# Replacements at a mixed greasy and charged face of L-dopachrome isomerase

This site on L-dopachrome isomerase from scallops (Pectinidae) poses a mixed chemical problem. Greasy and aromatic side chains on its strands need a nonpolar partner, yet charged groups of both signs surround them and pay a price if they are buried without a partner. A binder has to satisfy both in one surface. The binder here is a minibinder of two helices and two short strands. Its structures and its changes in affinity are all calculated, not measured, and any of them may be mistaken.

Target sequence: MTITKLAIVVRTNVPKSAIQKDFLGQLSSYLAKKYKTETQHVVLEIHGDIMMIRGGQTTPMLNMNIYHNCDMITQATKHDDAGTIAKFVNESVSIPVDRVLVLFFDTRKCT

Starting binder sequence: MSEEERKQARKLMKNADGYEYYNGKFIKISADDDDDDEDTDISYEEWMQILRASMPEFRRILRMFEDDD

Here is the predicted structure of the unmutated complex.
């Protein structure tokens, strides 16, 4: 029996000062609810002020690495999951959804 | 990093799936979609940079999951 755990590492060129403290708690709670686990099983790191470029542009962007052992994250769900997560990011920190990259890492596949 | 940890890191990165919003759709990122891939904003080099930048966090992340899924 396996408890669902999430480790989230966010990298963005948005200044740390522009990331509200509420965003840490809001994103942690959002993902815990989405994947039916408790916030005590979610670890979140946000790295602002990262020098990033994509498509030749340094406009606001964000990469989110989601490390998980979650049965709810499957090939069938990842398209929709990435979209809803990117929308949450857009609403929370105003990064255009087409500048959000969501990566899924299944920790059960590294053995 | 031990040899075993490096092997785990390579497996984690090889099995990573990325998704981006492009032309009104969320699409799966393919770092090497038949070498002629112009379907995404992300080049092979950019994809590899993202994965390499994730290497330093790998060890501490896997420790969190050592309760043996």
């Amino acid at each position: 029996m396996t408890i669902t755990k999430l480790a989230i590492v966010v990298r963005t060129n948005v200044p740390k000062s522009a990331i509200q403290k509420d965003f840490l708690g809001q994103l942690s709670s959002y993902l815990a609810k989405k994947y039916k686990t408790e916030t005590q099983h979610v670890v979140l790191e946000i790295h602002g002020d990262i020098m990033m470029i994509r498509g030749g542009q340094t406009t606001p962007m964000l990469n989110m690495n989601i490390y998980h052992n979650c049965d709810m994250i499957t090939q069938a769900t990842k398209h929709d999951d990435a979209g809803t997560i990117a929308k949450f990011v857009n609403e929370s920190v105003s990064i255009p959804v087409d500048r959000v990259l969501v990566l899924f890492f299944d920790t059960r596949k590294c053995t | 990093m031990s040899e075993e940890e490096r092997k785990q890191a390579r497996k984690l990165m090889k099995n990573a799936d990325g998704y981006e919003y492009y032309n009104g759709k969320f699409i799966k990122i393919s770092a090497d979609d038949d070498d002629d891939d112009e379907d995404t904003d992300i080049s092979y080099e950019e994809w590899m940079q993202i994965l390499r930048a994730s290497m330093p966090e790998f060890r501490r992340i896997l420790r969190m999951f050592e309760d043996d899924d």

On the target, Ala7, Val9, Leu101, Leu103, Phe104 and Phe105 supply much of the nonpolar surface, and Tyr67 adds an aromatic ring. Arg11, Arg54, Lys78 and Lys109 are basic, and Glu45 is acidic. The starting design is the first incumbent, and each step below is compared with the incumbent of that moment.

1. The first step puts proline in place of Glu20, on the binder's first strand. Predicted affinity decreases. In the incumbent, Glu20 forms a salt bridge with target Arg54. Proline has no charge to offer that arginine, which may explain part of the loss, but the model does not settle on a reliable placement for it. The incumbent stays.

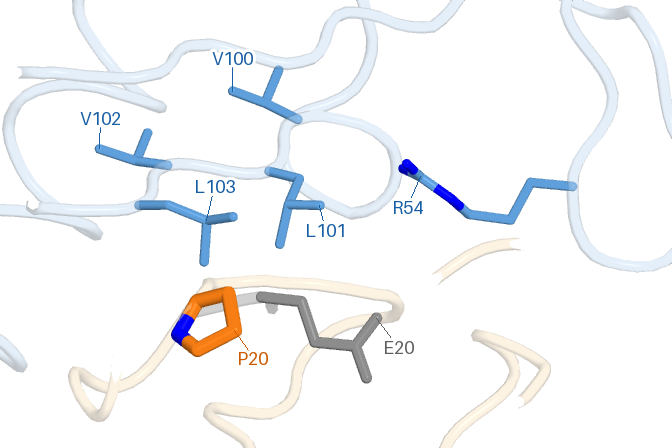
Close-up of proline in place of binder Glu20 (old side chain gray, new one orange), with target Arg54, Val100, Leu101, Val102 and Leu103 in blue. Only one of the repeated predictions is pictured each time, with dashes for its possible hydrogen bonds; the text goes by what most predictions agree on, which may be fewer bonds.

2. This step places leucine at Phe65, near the end of the second helix. The replacement is predicted to destabilize the complex strongly. Phe65 lies against a broad patch of the target: Lys5, Leu6, Ala7, Tyr67, His68, Asn69 and Thr107. Leucine is also greasy but smaller and not aromatic, so it probably fills this patch less well. Its modelled position is uncertain, and the incumbent stays.

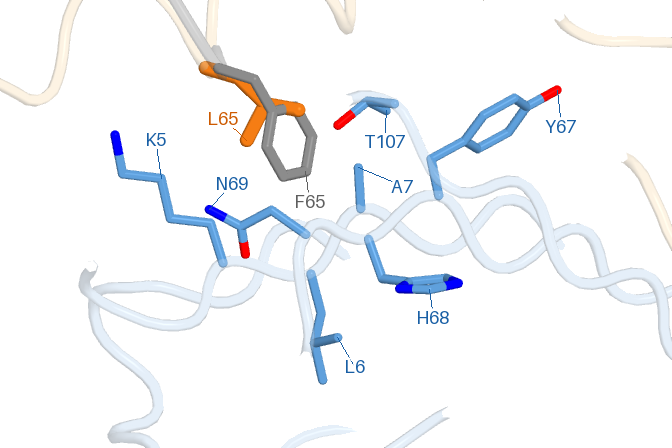
Close-up of leucine in place of binder Phe65, with target Lys5, Leu6, Ala7, Tyr67, His68, Asn69 and Thr107.

3. Here tyrosine takes the place of Glu20, the strand position seen in step 1. Predicted affinity increases, and the design with Tyr20 becomes the incumbent. The salt bridge with Arg54 is gone, and the new ring rests on target Leu101 instead. A likely reason is that an aromatic side chain suits this nonpolar neighbor better than a charged one. Elsewhere, binder Lys28 gains a hydrogen bond to Gln75, while Phe26 loses its contact with Ala86.

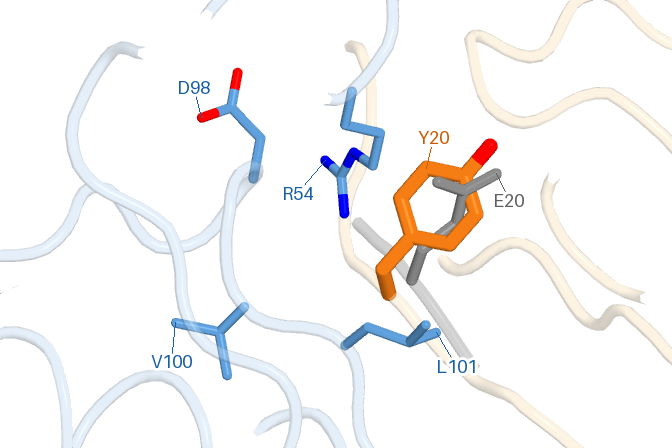
Close-up of tyrosine in place of binder Glu20, with target Arg54, Asp98, Val100 and Leu101.

4. Next, valine replaces Tyr21, the neighboring strand residue. A large drop in predicted affinity follows. Tyr21 touches target Val97 and Asp98, whereas valine reaches only Asp98. The smaller side chain plausibly leaves part of this edge uncovered. The salt bridge between binder Asp41 and target Arg54 also disappears. The incumbent is unchanged.

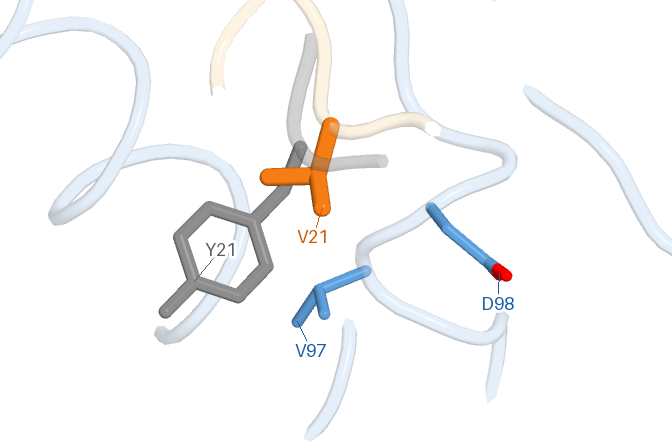
Close-up of valine in place of binder Tyr21, with target Val97 and Asp98.

5. Three replacements arrive together: arginine for Gln8 on the first helix, glutamine for Ile61 on the second, and serine for Asp67 in the tail. Together they are predicted to destabilize the complex strongly. In the incumbent, Gln8 touches Cys110, Ile61 sits against Ala7 and Tyr67, and Asp67 pairs with Lys5. Putting a polar group at Ile61 and removing the charge of Asp67 could both hurt, but the step cannot separate them, and none of the new side chains is placed reliably. The incumbent stays.

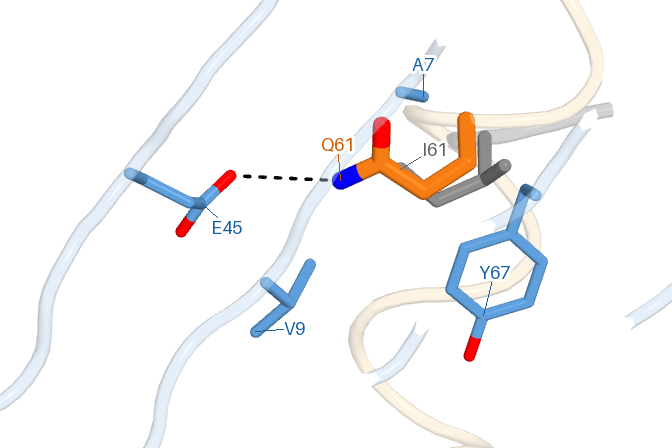
Close-up of glutamine in place of binder Ile61, with target Ala7, Val9, Glu45 and Tyr67.

6. Isoleucine now stands in for Lys11 on the first helix. Predicted affinity decreases greatly. Lys11 lies against target Cys110, while isoleucine keeps no lasting contact with the target. Binder Leu12 also loses Cys110, and Asp41 loses its salt bridge with Arg54, although Glu46 forms one with the same arginine. The loss may reflect this wider rearrangement more than the side chain alone. The incumbent is kept.

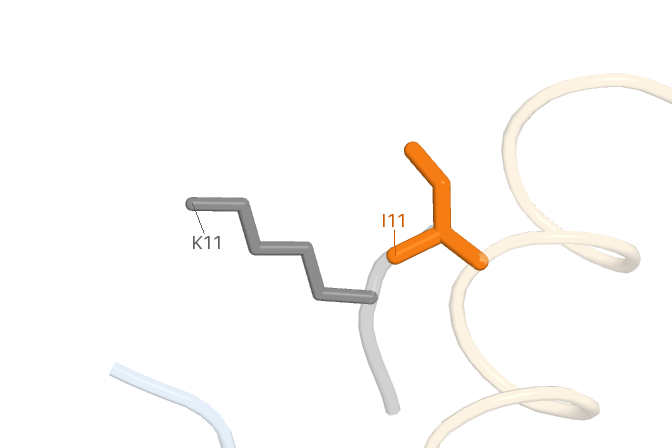
Close-up of isoleucine in place of binder Lys11, with the old binder laid onto the new pose and no target residue close enough to be drawn.

7. This step combines threonine for Leu12 on the first helix, isoleucine for Asp41 in the loop, and glutamine for Leu51 on the second helix. The set is predicted to destabilize the complex by a wide margin. Leu12 covers Phe105 and Cys110, Leu51 also meets Phe105, and Asp41 pairs with Arg54. The new side chains give up grease beside an aromatic ring and a charge beside an arginine, a plausible cause, though no single replacement can be blamed. Their modelled positions are unreliable, and the incumbent stands.

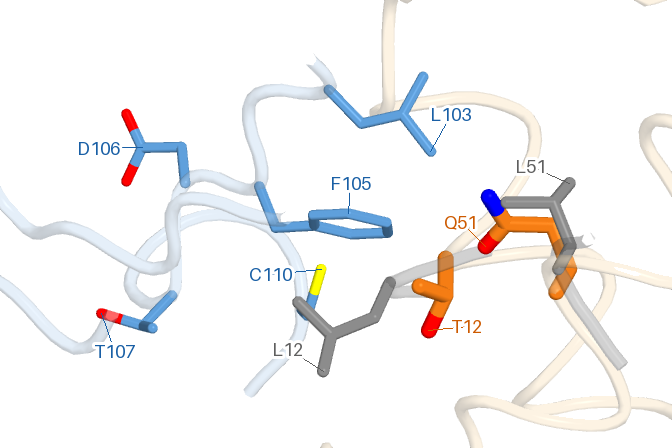
Close-up of threonine in place of binder Leu12 and glutamine in place of Leu51, with target Leu103, Phe105, Asp106, Thr107 and Cys110.

8. Glutamate replaces Asp17 on the first strand. Predicted affinity increases, and Glu17 joins Tyr20 in the new incumbent. Both acids make the same listed contacts: a hydrogen bond to Gln75, a salt bridge with Lys78, and backbone pairing with Phe104. The negative charge is kept on a longer side chain, but the contacts do not show why that is better.

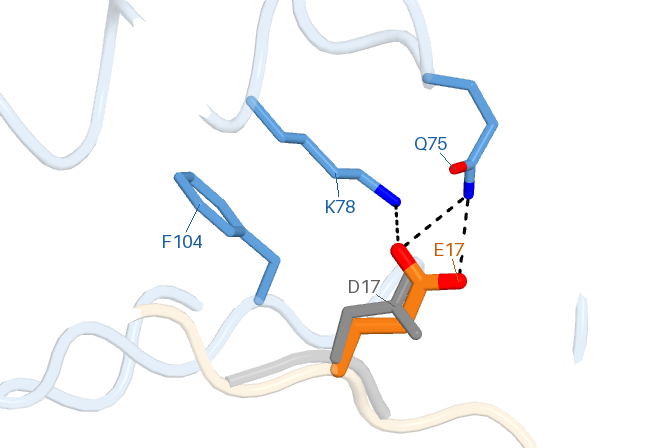
Close-up of glutamate in place of binder Asp17, with target Gln75, Lys78 and Phe104.

9. Tryptophan for Glu17, histidine for Phe26 on the second strand, and isoleucine for Phe65 are made together. Predicted affinity falls steeply. Tryptophan lies over Thr74, Gln75 and Lys78 but cannot form the salt bridge with Lys78. Histidine bonds to His79 but loses Ala82 and Gly83. Isoleucine keeps Lys5, Leu6 and Ala7 but loses Tyr67, His68, Asn69 and Thr107. Lost charge pairing and lost aromatic surface are both reasonable suspects, and their shares are unknown. The incumbent remains.

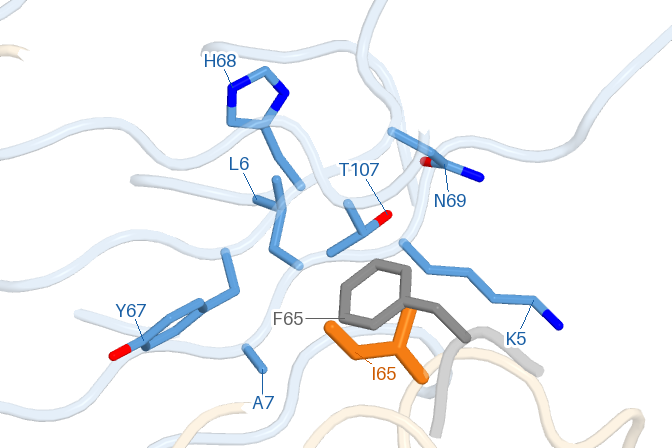
Close-up of isoleucine in place of binder Phe65, with target Lys5, Leu6, Ala7, Tyr67, His68, Asn69 and Thr107.

10. Arginine for Gln8, glutamate for Lys11 and glutamate for Asp35 form the next set. It is predicted to destabilize the complex, though less drastically than the previous one. Position 8 grazes Cys110 before and after, and loop position 35 has no stable target contact either way. Glu11 still meets Cys110 but loses the side-chain hydrogen bond that Lys11 makes to the backbone of Thr111. That loss may contribute, as may Leu62 losing Cys110. The incumbent is retained.

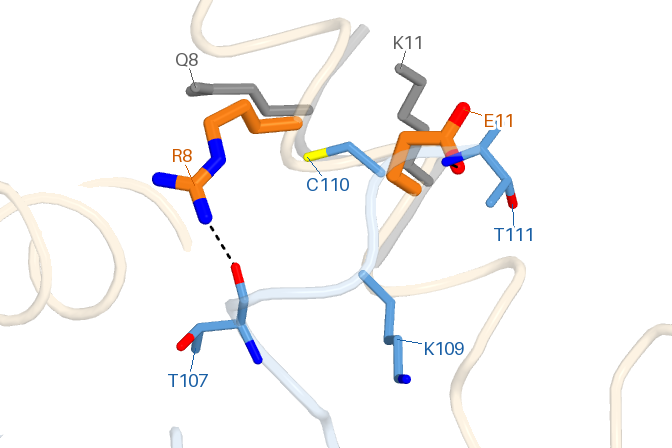
Close-up of glutamate in place of binder Lys11 and arginine in place of Gln8, with target Thr107, Lys109, Cys110 and Thr111.

11. Valine for Leu12, leucine for Tyr20 and leucine for Glu57 are tried as a group. The result is a severe decrease in predicted affinity. Glu57, on the second helix, has a salt bridge with Arg11 and hydrogen bonds to Asn65 and Tyr67. Leucine can make none of these, which probably matters, but the other two changes also alter contacts with Leu101, Phe105 and Cys110. The model is unsure of all three new side chains, and the incumbent stays.

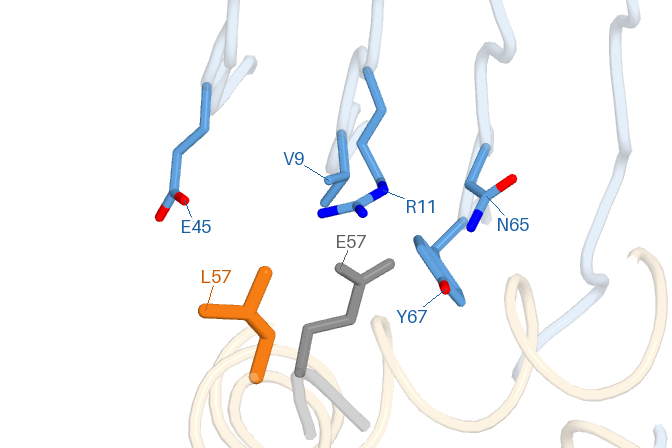
Close-up of leucine in place of binder Glu57, with target Val9, Arg11, Glu45, Asn65 and Tyr67.

12. Tyrosine goes in at Asn15, at the end of the first helix. It is predicted to destabilize the complex strongly, even though it touches both Lys109 and Cys110 where asparagine touches only Lys109. Other contacts suffer: Leu51 leaves Phe105, and Ser54 loses its hydrogen bond to Asn65. The bulkier ring may force this shift. The incumbent is unchanged.

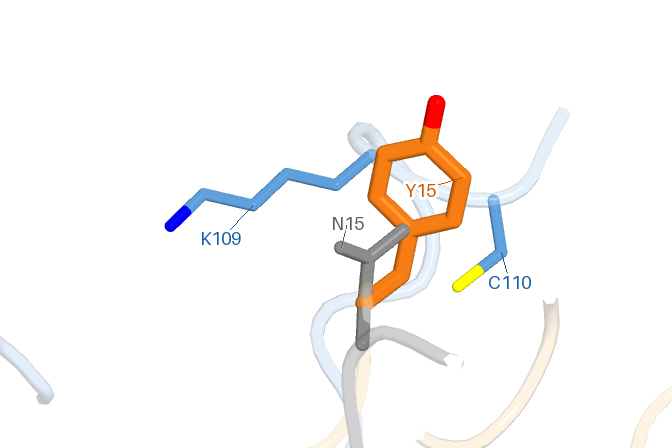
Close-up of tyrosine in place of binder Asn15, with target Lys109 and Cys110.

13. Isoleucine replaces Tyr20 on the first strand. Again the predicted affinity drops by a large amount. Isoleucine touches Arg54, Asp98, Val100 and Leu101, while tyrosine touches only Leu101, so a longer list of contacts does not mean a better design. The loss of an aromatic ring is one possible reason. Tyr20 remains in the incumbent.

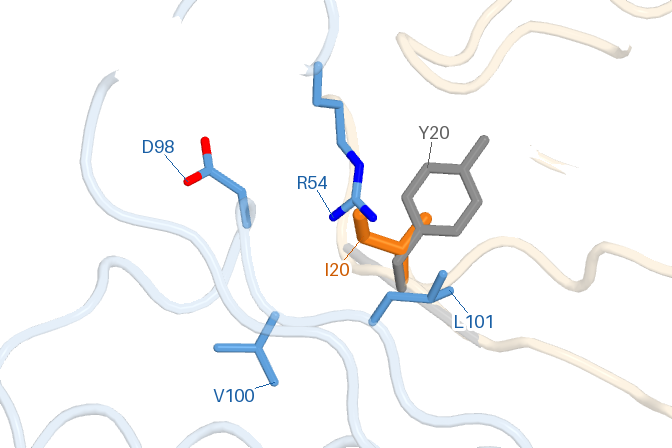
Close-up of isoleucine in place of binder Tyr20, with target Arg54, Asp98, Val100 and Leu101.

14. Leucine takes the place of Met13 on the first helix. The complex is predicted to become much less stable. Met13 has no lasting target contact, and leucine only grazes Phe105. Tyr21 loses Asp98, yet other residues gain contacts with Gln75, Arg54 and Gly55. The contacts do not account for so large a loss. The incumbent stays.

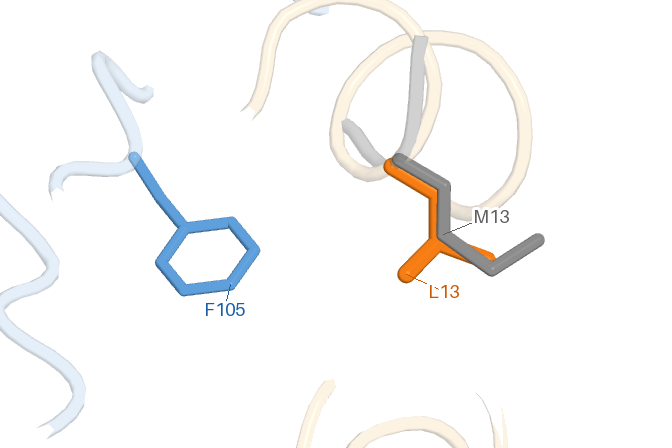
Close-up of leucine in place of binder Met13, with target Phe105.

15. Glutamine replaces Phe65 on the second helix. Predicted affinity decreases sharply. The broad contact made by the ring shrinks to light touches on Lys5, Tyr67 and Thr107. A polar, non-aromatic side chain is probably a poor substitute on this patch. Phe65 is kept with the incumbent.

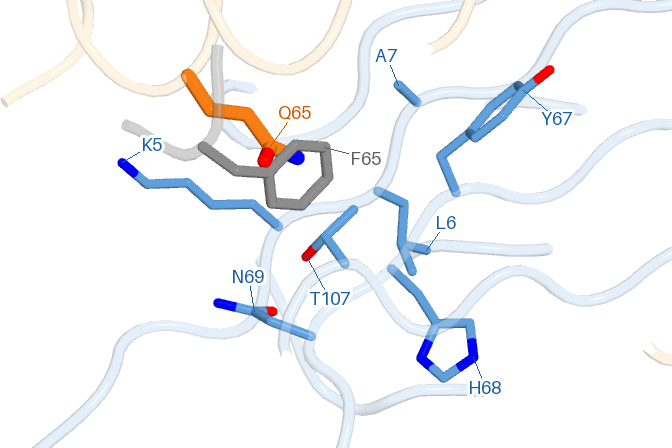
Close-up of glutamine in place of binder Phe65, with target Lys5, Leu6, Ala7, Tyr67, His68, Asn69 and Thr107.

16. Isoleucine for Lys11, valine for Ile42 in the loop, and alanine for Phe58 on the second helix come together. Predicted affinity increases, and all three enter the incumbent. Ile11 keeps Cys110 but loses the bond to Thr111. Val42 keeps Arg54 but not Leu101, and Ala58 only brushes Tyr67, where Phe58 covers Tyr67 and Phe105. Met13 now reaches Phe105, and Glu46 replaces Asp41 as the salt-bridge partner of Arg54. The gain belongs to the set: isoleucine at position 11 alone fares badly in step 6, in an incumbent that still has Asp17. The contacts leave the improvement largely unexplained.

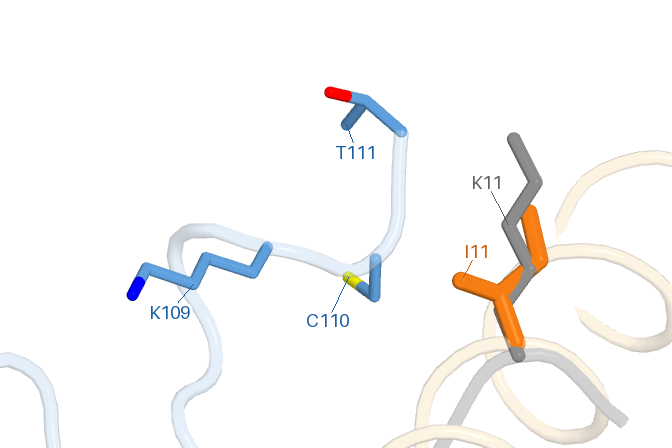
Close-up of isoleucine in place of binder Lys11, with target Lys109, Cys110 and Thr111.

The overall best is therefore the design from step 16, which carries Ile11, Glu17, Tyr20, Val42 and Ala58. It is predicted to bind far more strongly than the starting design.

Final binder sequence: MSEEERKQARILMKNAEGYYYYNGKFIKISADDDDDDEDTDVSYEEWMQILRASMPEARRILRMFEDDD

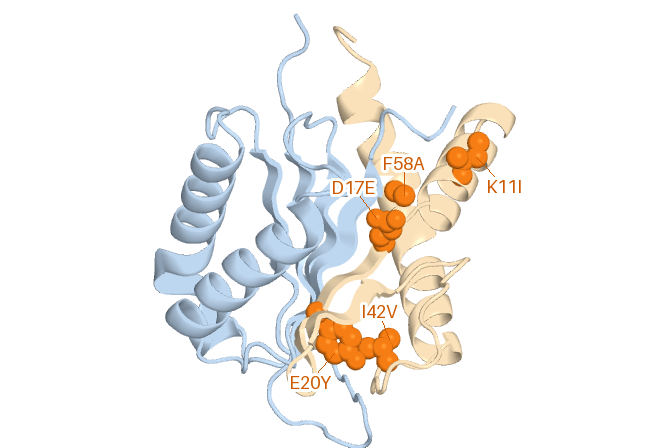
The whole final complex, with the target in pale blue, the binder in pale orange, and the side chains that differ from the start as orange spheres.

What the predictions favor at this site is a nonpolar and aromatic core with charges placed opposite their partners. Position 65 calls for phenylalanine against the patch around Tyr67: leucine and glutamine each fail alone, and isoleucine fails within a group. Position 20, beside Leu101, favors tyrosine over glutamate, proline and isoleucine, with leucine tried only in a losing group. Position 17 favors an acid facing Lys78, glutamate more than aspartate. Tyrosine at 21, asparagine at 15 and methionine at 13 each outperform the one alternative tried.

Other lessons are less certain because the replacements came in groups. Leu12, Leu51 and Ile61 are probably best left greasy, and Glu57 is probably best left acidic opposite Arg11. Isoleucine at 11 is favored only alongside Val42 and Ala58. The main things to avoid are polar side chains on the nonpolar patches, the loss of a charge that faces an opposite one, and the assumption that added contacts mean stronger predicted binding.